The patch of target that this binder covers centers on a β-strand whose side chains are mostly greasy, with a few charged and polar groups among them. Acidic loop residues lie at one end, and further strands and the tail of the chain complete the patch. The target is a Peptidase S24-like protein from Bacillota, possibly one domain of it. The binder is a 65-residue minibinder. Every structure and every outcome here came from computation, and none was measured at the bench.

Target sequence: MTEIGIDDGDLVLIRQQDHADEGQIVVALVEREDATLKRYFPEPKKKRIRLHPENSSMADIYADAKDVIIQGVAVKVIKVNDLS
Starting binder sequence: QLDLFLAKGNLFLILVRPGMIPIPREEWINGRQVSHVKDPRERELFRRGFERLANDPEVQELVAQ

Predicted starting complex, target first:
């Protein structure tokens, strides 16, 4: 089954933690901006992190690893249509 | 009781919407998240979401860790 992205109106269960594995969806602060929900693709050799929006029409965001604060990892998604 | 279940796992629930703002750690205890939501439809979504999660074996395993 193809994994579906996260859309407005969905609920996401987050485990609070300060680290994540590659490909996980994270709640992260980038520099002094508001929190964002993105897929986490670290590039350790470049000391950089690529954050991939769940909306595939938007471009990836690149940030220095020191400027990214992980607040938690998504562990379950509840689609709004499933909450009828 | 449901609130304590999710709090033991350091879990919190977010509603995806434009302008999502991080919830302070002190408010990550489940019941407080819902109490800050004023829109009745959003409050109902959180309530149903918590009910769904309370009965989910995968979530129960996460909390047990």
């Amino acid at each position: 089954m193809t994994e579906i992205g996260i859309d407005d109106g969905d609920l996401v269960l987050i485990r609070q933690q300060d680290h994540a594995d590659e490909g996980q969806i994270v709640v992260a602060l980038v520099e002094r901006e508001d929190a964002t929900l993105k897929r986490y693709f670290p590039e350790p050799k470049k000391k950089r992190i690529r954050l991939h929006p769940e909306n595939s029409s938007m471009a990836d965001i690149y940030a220095d690893a020191k400027d990214v604060i992980i607040q938690g990892v998504a562990v379950k998604v509840i689609k709004v249509n499933d909450l009828s | 009781q449901l609130d304590l279940f999710l709090a033991k796992g350091n879990l919190f629930l977010i509603l995806v919407r434009p302008g999502m703002i991080p919830i302070p750690r002190e408010e990550w205890i489940n019941g407080r998240q819902v109490s800050h939501v004023k829109d009745p439809r959003e409050r109902e979504l959180f309530r149903r979401g918590f009910e769904r999660l309370a009965n989910d074996p995968e979530v129960q395993e996460l909390v047990a860790q």

In the starting model, binder residues 10 to 16 ran alongside target residues 9 to 16, joined by backbone hydrogen bonds. Binder Leu11, Leu13, Ile14 and Leu15 added greasy packing there, and Val16 reached the loop at Ile6, Asp7 and Asp8. On helix 3, binder Leu53 covered target Leu13 and Ile78, while Arg52 hydrogen-bonded to the backbone of Asp82. Near the binder's C-terminal end, Asp56 and Glu58 formed salt bridges with target Lys76, and Leu62 packed against Val75. Each round below changed two binder residues and was compared with the running best, at first this starting design.

The first round combined L11F, in the binder's strand, with L45I, on helix 3. This form of the binder was predicted to grip the target just as tightly, so the starting design remained the running best. Leu11 had packed on target Leu13 and Arg15; Phe11 kept both and added Val75. Residue 45 moved its packing from Leu83 to Leu11. Both changes kept greasy side chains on greasy neighbors, which may be why little changed.

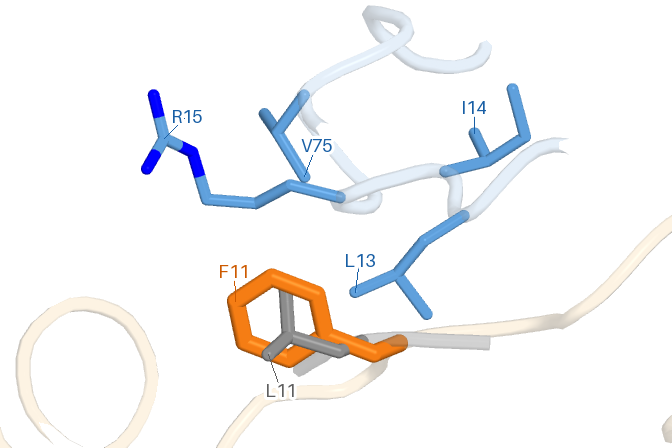
Close-up of L11F, with the old side chain in gray, the new one in orange, and target Leu13, Ile14, Arg15 and Val75 in blue. The close-ups each come from a single predicted structure, whose polar contacts are dashed; the text goes by what most predictions agree on, which may be fewer bonds.

Next came R48S, on helix 3, and D56E, in the loop before helix 4. With these in place, predicted binding was weaker than for the running best, which stayed as it was. Arg48 had only grazed target Leu83 and Ser84, and Ser48 made no steady contact. Glu56 kept the salt bridge to Lys76 but lost the closer packing on it. Those are small differences, and they don't clearly explain the drop.

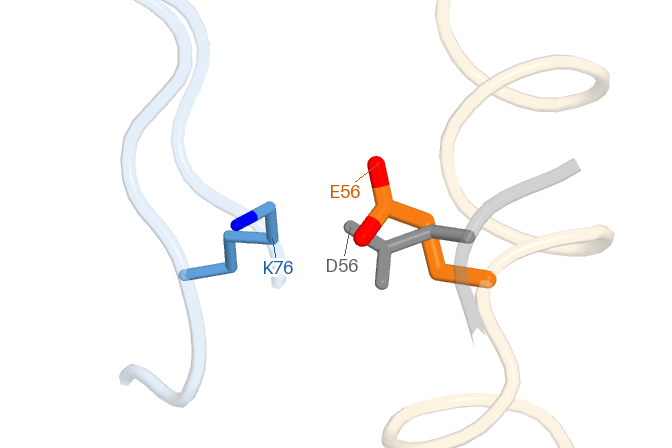
Close-up of D56E beside target Lys76.

D56E returned in the following round, this time with M20L, in a binder loop. The pair was predicted to underperform the running best, and neither change was kept. Met20 had lain loosely near target Asp34, Ala35 and Leu37, whereas Leu20 packed on Thr36. Residue 56 again held its salt bridge and lost its packing. D56E was common to both weaker pairs, which hints that the longer acid suits Lys76 less well, though neither round isolates it.

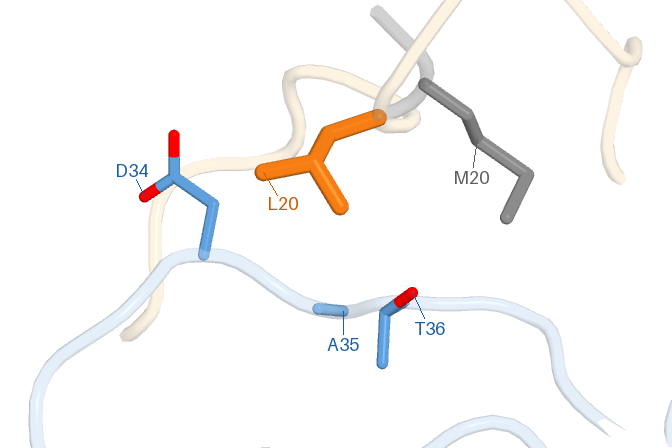
Close-up of M20L near target Asp34, Ala35 and Thr36, with the old binder laid onto the new pose.

The next round joined F12H, in the strand, to L45I, seen earlier. This form was predicted to grip the target more tightly, and it became the running best. Phe12 had packed on target Ile14 and Gln16. His12 kept the backbone pairing with Ile14 and gained a hydrogen bond to Gln16. A polar ring may suit that polar neighbor, but Ile45 came along too, and the gain can't be assigned to either change alone.

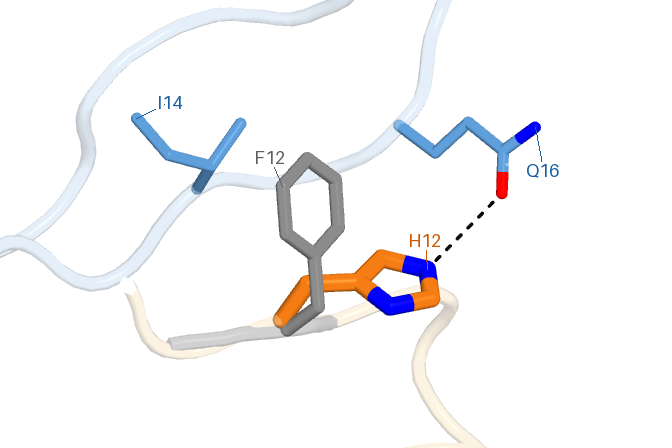
Close-up of F12H with target Ile14 and Gln16.

On that new background, L15K in the strand was paired with E58M on helix 4. With both in place, predicted binding was weaker than for the running best, so they were dropped. Lys15 still packed on target Gly9 and Leu11, as Leu15 had. Met58 replaced a salt bridge to Lys76 with packing on the same residue. One likely problem is the charge that Lys15 brought to a spot where a greasy side chain had faced Leu11.

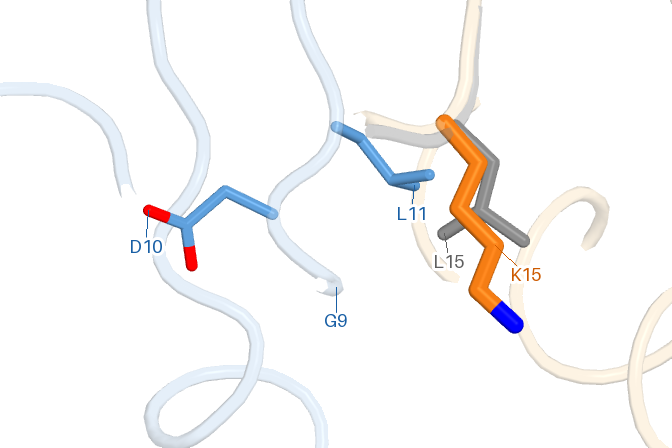
Close-up of L15K with target Gly9, Asp10 and Leu11.

V16T, at the end of the strand, was then tried with L53Q, on helix 3. The double change was predicted to underperform the running best by a wide margin, and it was set aside. Val16 had packed on target Ile6, Asp7, Asp8 and Asp10; Thr16 exchanged that for hydrogen bonds to the backbone of Asp7, Gly9 and Asp10. Gln53 hydrogen-bonded to Lys76 but still packed on Leu13 and Ile78. Elsewhere, Arg52 lost its bond to the Asp82 backbone. The added polarity may have cost more greasy packing than the new hydrogen bonds repaid.

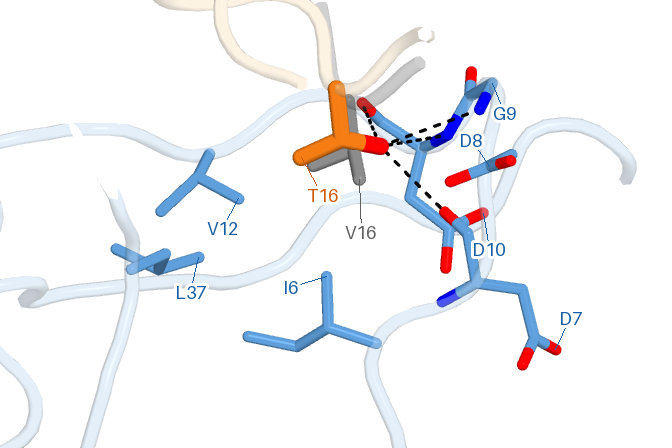
Close-up of V16T with target residues Ile6 to Asp10, Val12 and Leu37.

Another round put G9W, just before the strand, together with R25T, in a loop. This form was predicted to grip the target just as tightly, so the running best did not move. Gly9 had made a backbone hydrogen bond to target Arg15, which Trp9 only brushed. Thr25 gained a hydrogen bond to Gln71, where Arg25 had made only loose contact. These losses and gains may simply have offset each other.

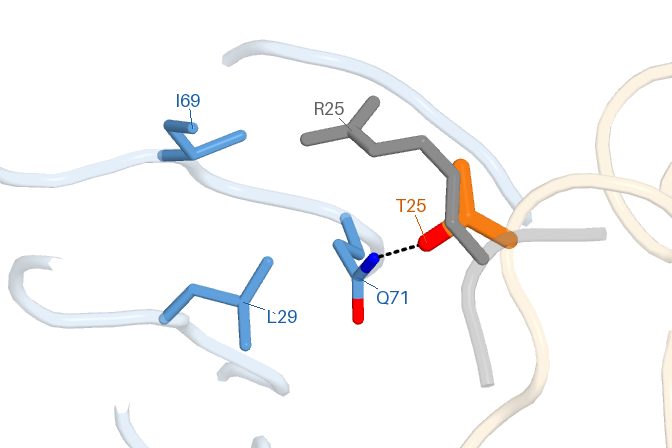
Close-up of R25T with target Leu29, Ile69 and Gln71.

I14L, mid-strand, was next combined with R48Q, on helix 3. With both in place, predicted binding was about the same as for the running best, which was retained. Leu14 kept the backbone pairing with target Val12 and the packing on Ile14, losing only its packing on Val12. Gln48 packed on Leu83 and hydrogen-bonded to the Ser84 backbone. Leucine and isoleucine are alike in size and greasiness, which fits the small effect.

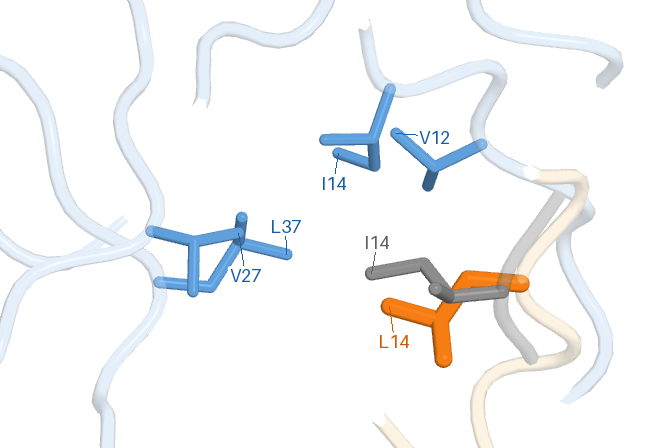
Close-up of I14L with target Val12, Ile14, Val27 and Leu37.

The next pair, G49E and L53I, sat on helix 3. It was predicted to fall far short of the running best and was not carried forward. Gly49 had lain close to target Leu11, Ile78 and Leu83; Glu49 packed on Leu83. Ile53 kept Leu13 and Ile78 but lost Lys76. Glycine has no side chain, so the larger Glu49 may have crowded this close-fitting spot, though L53I can't be cleared.

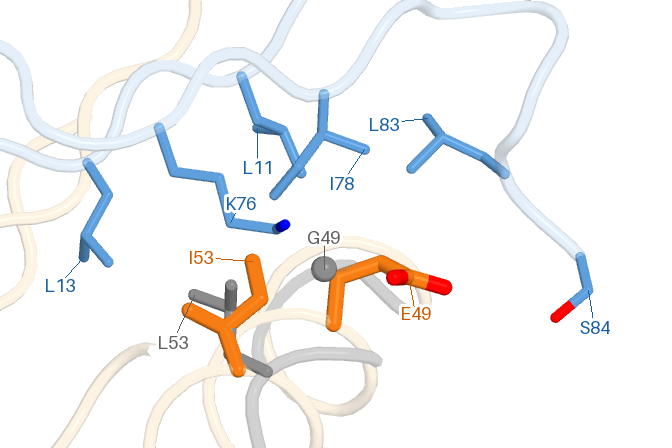
Close-up of L53I and G49E with target Leu11, Leu13, Lys76, Ile78, Leu83 and Ser84.

Position 49 changed again in the following round, as G49I, alongside W28E in a loop. This form was predicted to grip the target far less tightly, leaving the running best in place. Trp28 had packed on target Ile14, Gln16 and Gln71, and Glu28 made no steady contact at all. Ile49 packed on Leu11 and Leu83. Losing a broad aromatic surface is a plausible cause, but the bulk added at 49 may have contributed.

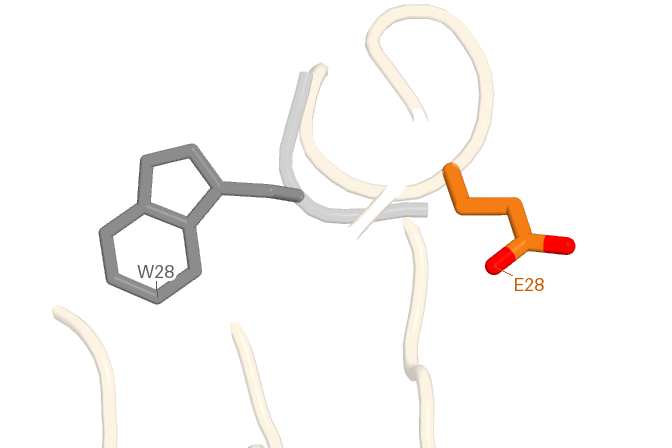
Close-up of W28E, with the old binder laid onto the new pose and no target residue near enough to be drawn.

Two strand positions were then altered together, L11V and L13W. With these in place, binding was predicted to be far weaker than for the running best, and both were discarded. Leu11 had packed on target Leu13 and Arg15, and Leu13 on Leu11 and Leu13. For the double variant, the model could not settle on a trustworthy placement, so no new contacts can be read. Tryptophan is much larger than leucine and may not fit at 13.

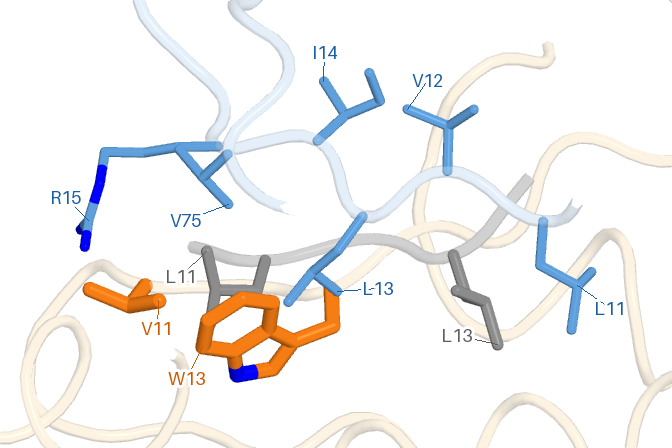
Close-up of L13W and L11V near target Leu11 to Arg15 and Val75, with the variant laid onto the earlier design's pose.

L11F came back next, now with G31P, on helix 2. The pair was predicted to outperform the running best, and it was carried forward. Phe11 packed on target Leu13 and Arg15, just as Leu11 had, and residue 31 touched nothing on the target before or after. Trp28 gained packing on Val27, and Arg25 a hydrogen bond to Gln16, while His12 lost its own bond to Gln16. The contacts don't say which change helped.

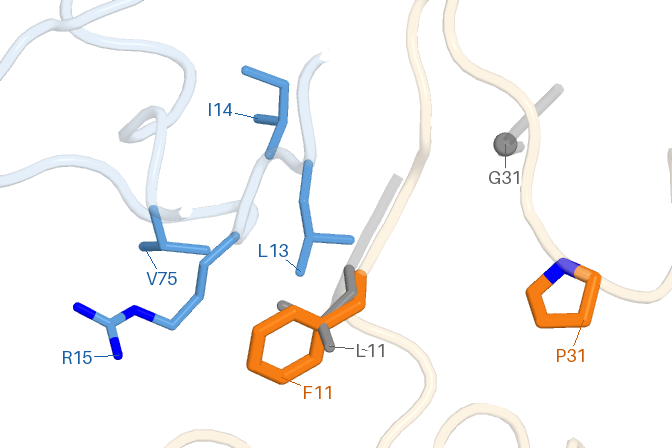
Close-up of L11F with target Leu13, Ile14, Arg15 and Val75.

Two arginines followed, L53R on helix 3 and L62R on helix 4. This form was predicted to grip the target less tightly, so the running best stood. Arg53 kept the packing of Leu53 on Leu13, Lys76 and Ile78, but set a positive charge close to that of Lys76. Arg62 gave up Val75 for Arg15, again like beside like. Repulsion between these charges is a reasonable explanation.

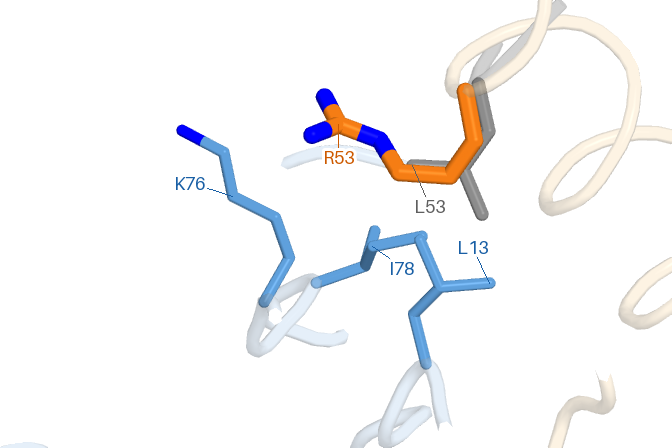
Close-up of L53R with target Leu13, Lys76 and Ile78.

V16L, at the end of the strand, was next tried with E58K, on helix 4. With both in place, predicted binding was about the same as for the running best, and neither was adopted. Leu16 kept the backbone pairing with target Gly9 and Asp10 but swapped packing on Ile6, Asp7 and Asp8 for packing on Val12. Lys58 lost the salt bridge to Lys76, as expected when both side chains are positive. Any benefit at 16 may have been masked by that loss.

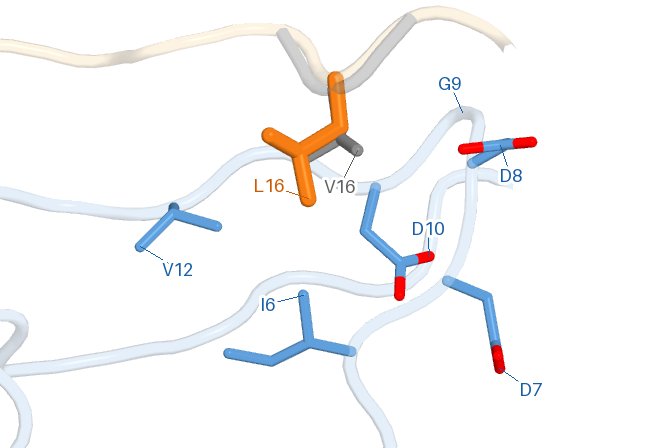
Close-up of V16L with target residues Ile6 to Asp10 and Val12.

V16L then reappeared with L53A, on helix 3. The pair was predicted to outperform the running best and took its place. Leu16 kept its backbone pairing and packed on target Val12 and Leu37. The smaller Ala53 held on to Leu13 but let go of Lys76 and Ile78, while Ile45 gained packing on Val80. A longer greasy side chain may suit Val12 and Leu37, though the share owed to L53A is unknown.

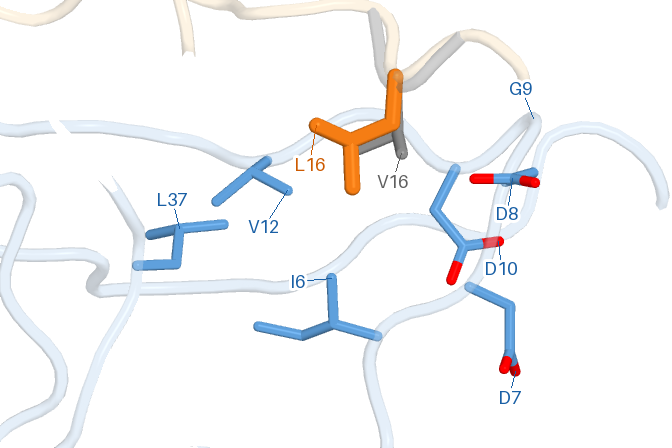
Close-up of V16L with target residues Ile6 to Asp10, Val12 and Leu37.

The strand changed twice more in the next round, with F11Y and L15P. This form was predicted to grip the target far less tightly and went no further. Tyr11 kept Leu13 and Arg15 but lost Val75; Pro15 kept Leu11 but lost Gly9. The whole binder also shifted on the target. Proline's rigid ring is generally a poor fit within a strand, so L15P is the likelier culprit, though not a proven one.

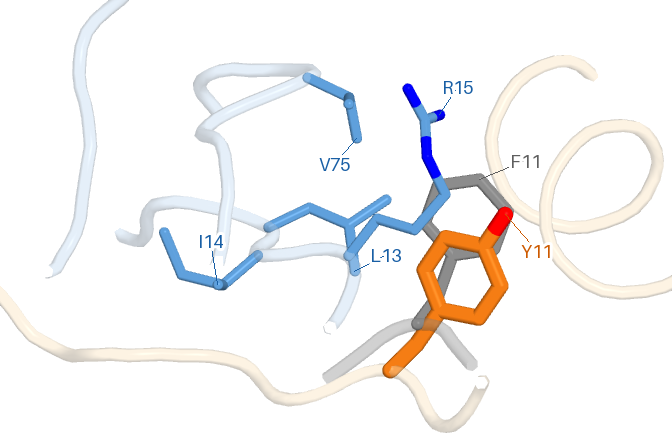
Close-up of F11Y with target Leu13, Ile14, Arg15 and Val75.

Proline moved to position 11 in the following round, as F11P, with R17I just past the strand. With both in place, binding was predicted to be far weaker than for the running best, which was kept. Phe11 had packed on Leu13, Arg15 and Val75, and Arg17 had only skimmed Asp8. No reliable placement emerged for the variant. The same rigidity may again be to blame.

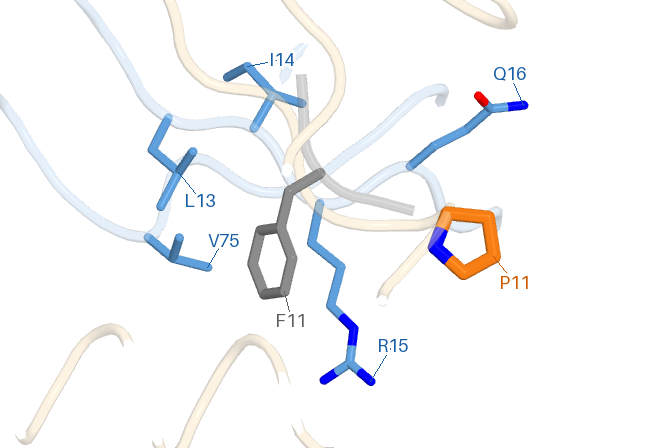
Close-up of F11P near target Leu13 to Gln16 and Val75, with the variant laid onto the earlier design's pose.

F11L, which restored the original leucine, was tested with P18E, in the loop after the strand. The double change was predicted to match the running best, so nothing was replaced. Leu11 kept Leu13 and Arg15 but lost Val75. Glu18 only skimmed Asp8, where Pro18 had packed. Leucine is still greasy, which may be enough at position 11.

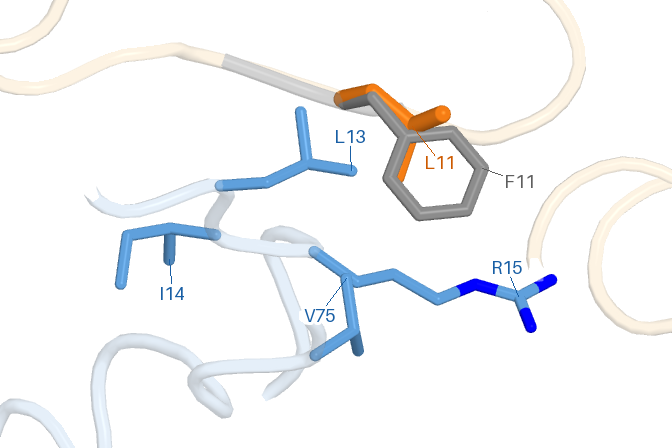
Close-up of F11L with target Leu13, Ile14, Arg15 and Val75.

L13I, in the strand, was then joined with L62A, on helix 4. This form was predicted to grip the target less tightly, and the running best held. Ile13 still packed on Leu11 and Leu13. Ala62 lost the packing on Val75 and instead made a backbone hydrogen bond to Arg15. Alanine is probably too small to cover Val75, though L13I may share the blame.

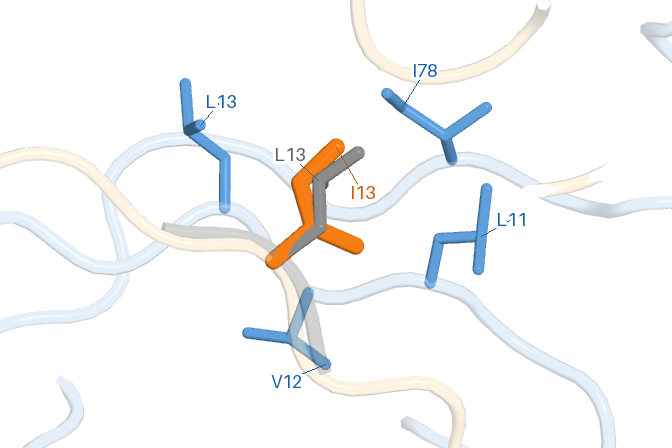
Close-up of L13I with target Leu11, Val12, Leu13 and Ile78.

The overall best was therefore the design that took on V16L and L53A, which also carried L11F, F12H, G31P and L45I. It was predicted to bind far more tightly than the starting design.

Final binder sequence: QLDLFLAKGNFHLILLRPGMIPIPREEWINPRQVSHVKDPREREIFRRGFERAANDPEVQELVAQ

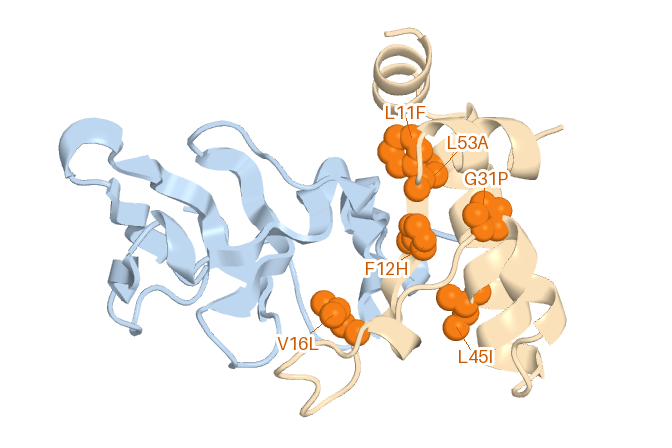
The whole final complex, with the target in pale blue, the binder in pale orange, and the side chains that differ from the start as orange spheres.

What does this target want from a binder? The predictions favor a strand paired along target residues 9 to 16, with greasy side chains at binder positions 11, 13, 14 and 15. Leucine and phenylalanine both served at 11, and leucine and isoleucine at 14. Leucine is the safest choice at 13 and 15. Position 16 also favors a greasy residue, with leucine in the best design, and histidine is a good option at 12, facing Gln16.

Around the strand, the predictions favor tryptophan at 28, glycine at 49, aspartate at 56 beside Lys76, and leucine at 62 over Val75. Position 53 is less clear: alanine was in the best design, while glutamine, isoleucine and arginine all came in weaker pairs. Glu58 pairs with Lys76, yet losing that salt bridge was not always costly.

The predictions advise against proline within the strand, a charge at 15, bulk at 49, and extra positive charge near Lys76 and Arg15. Because changes came in pairs, most of these lessons are strong hints, and single changes would be the way to test them.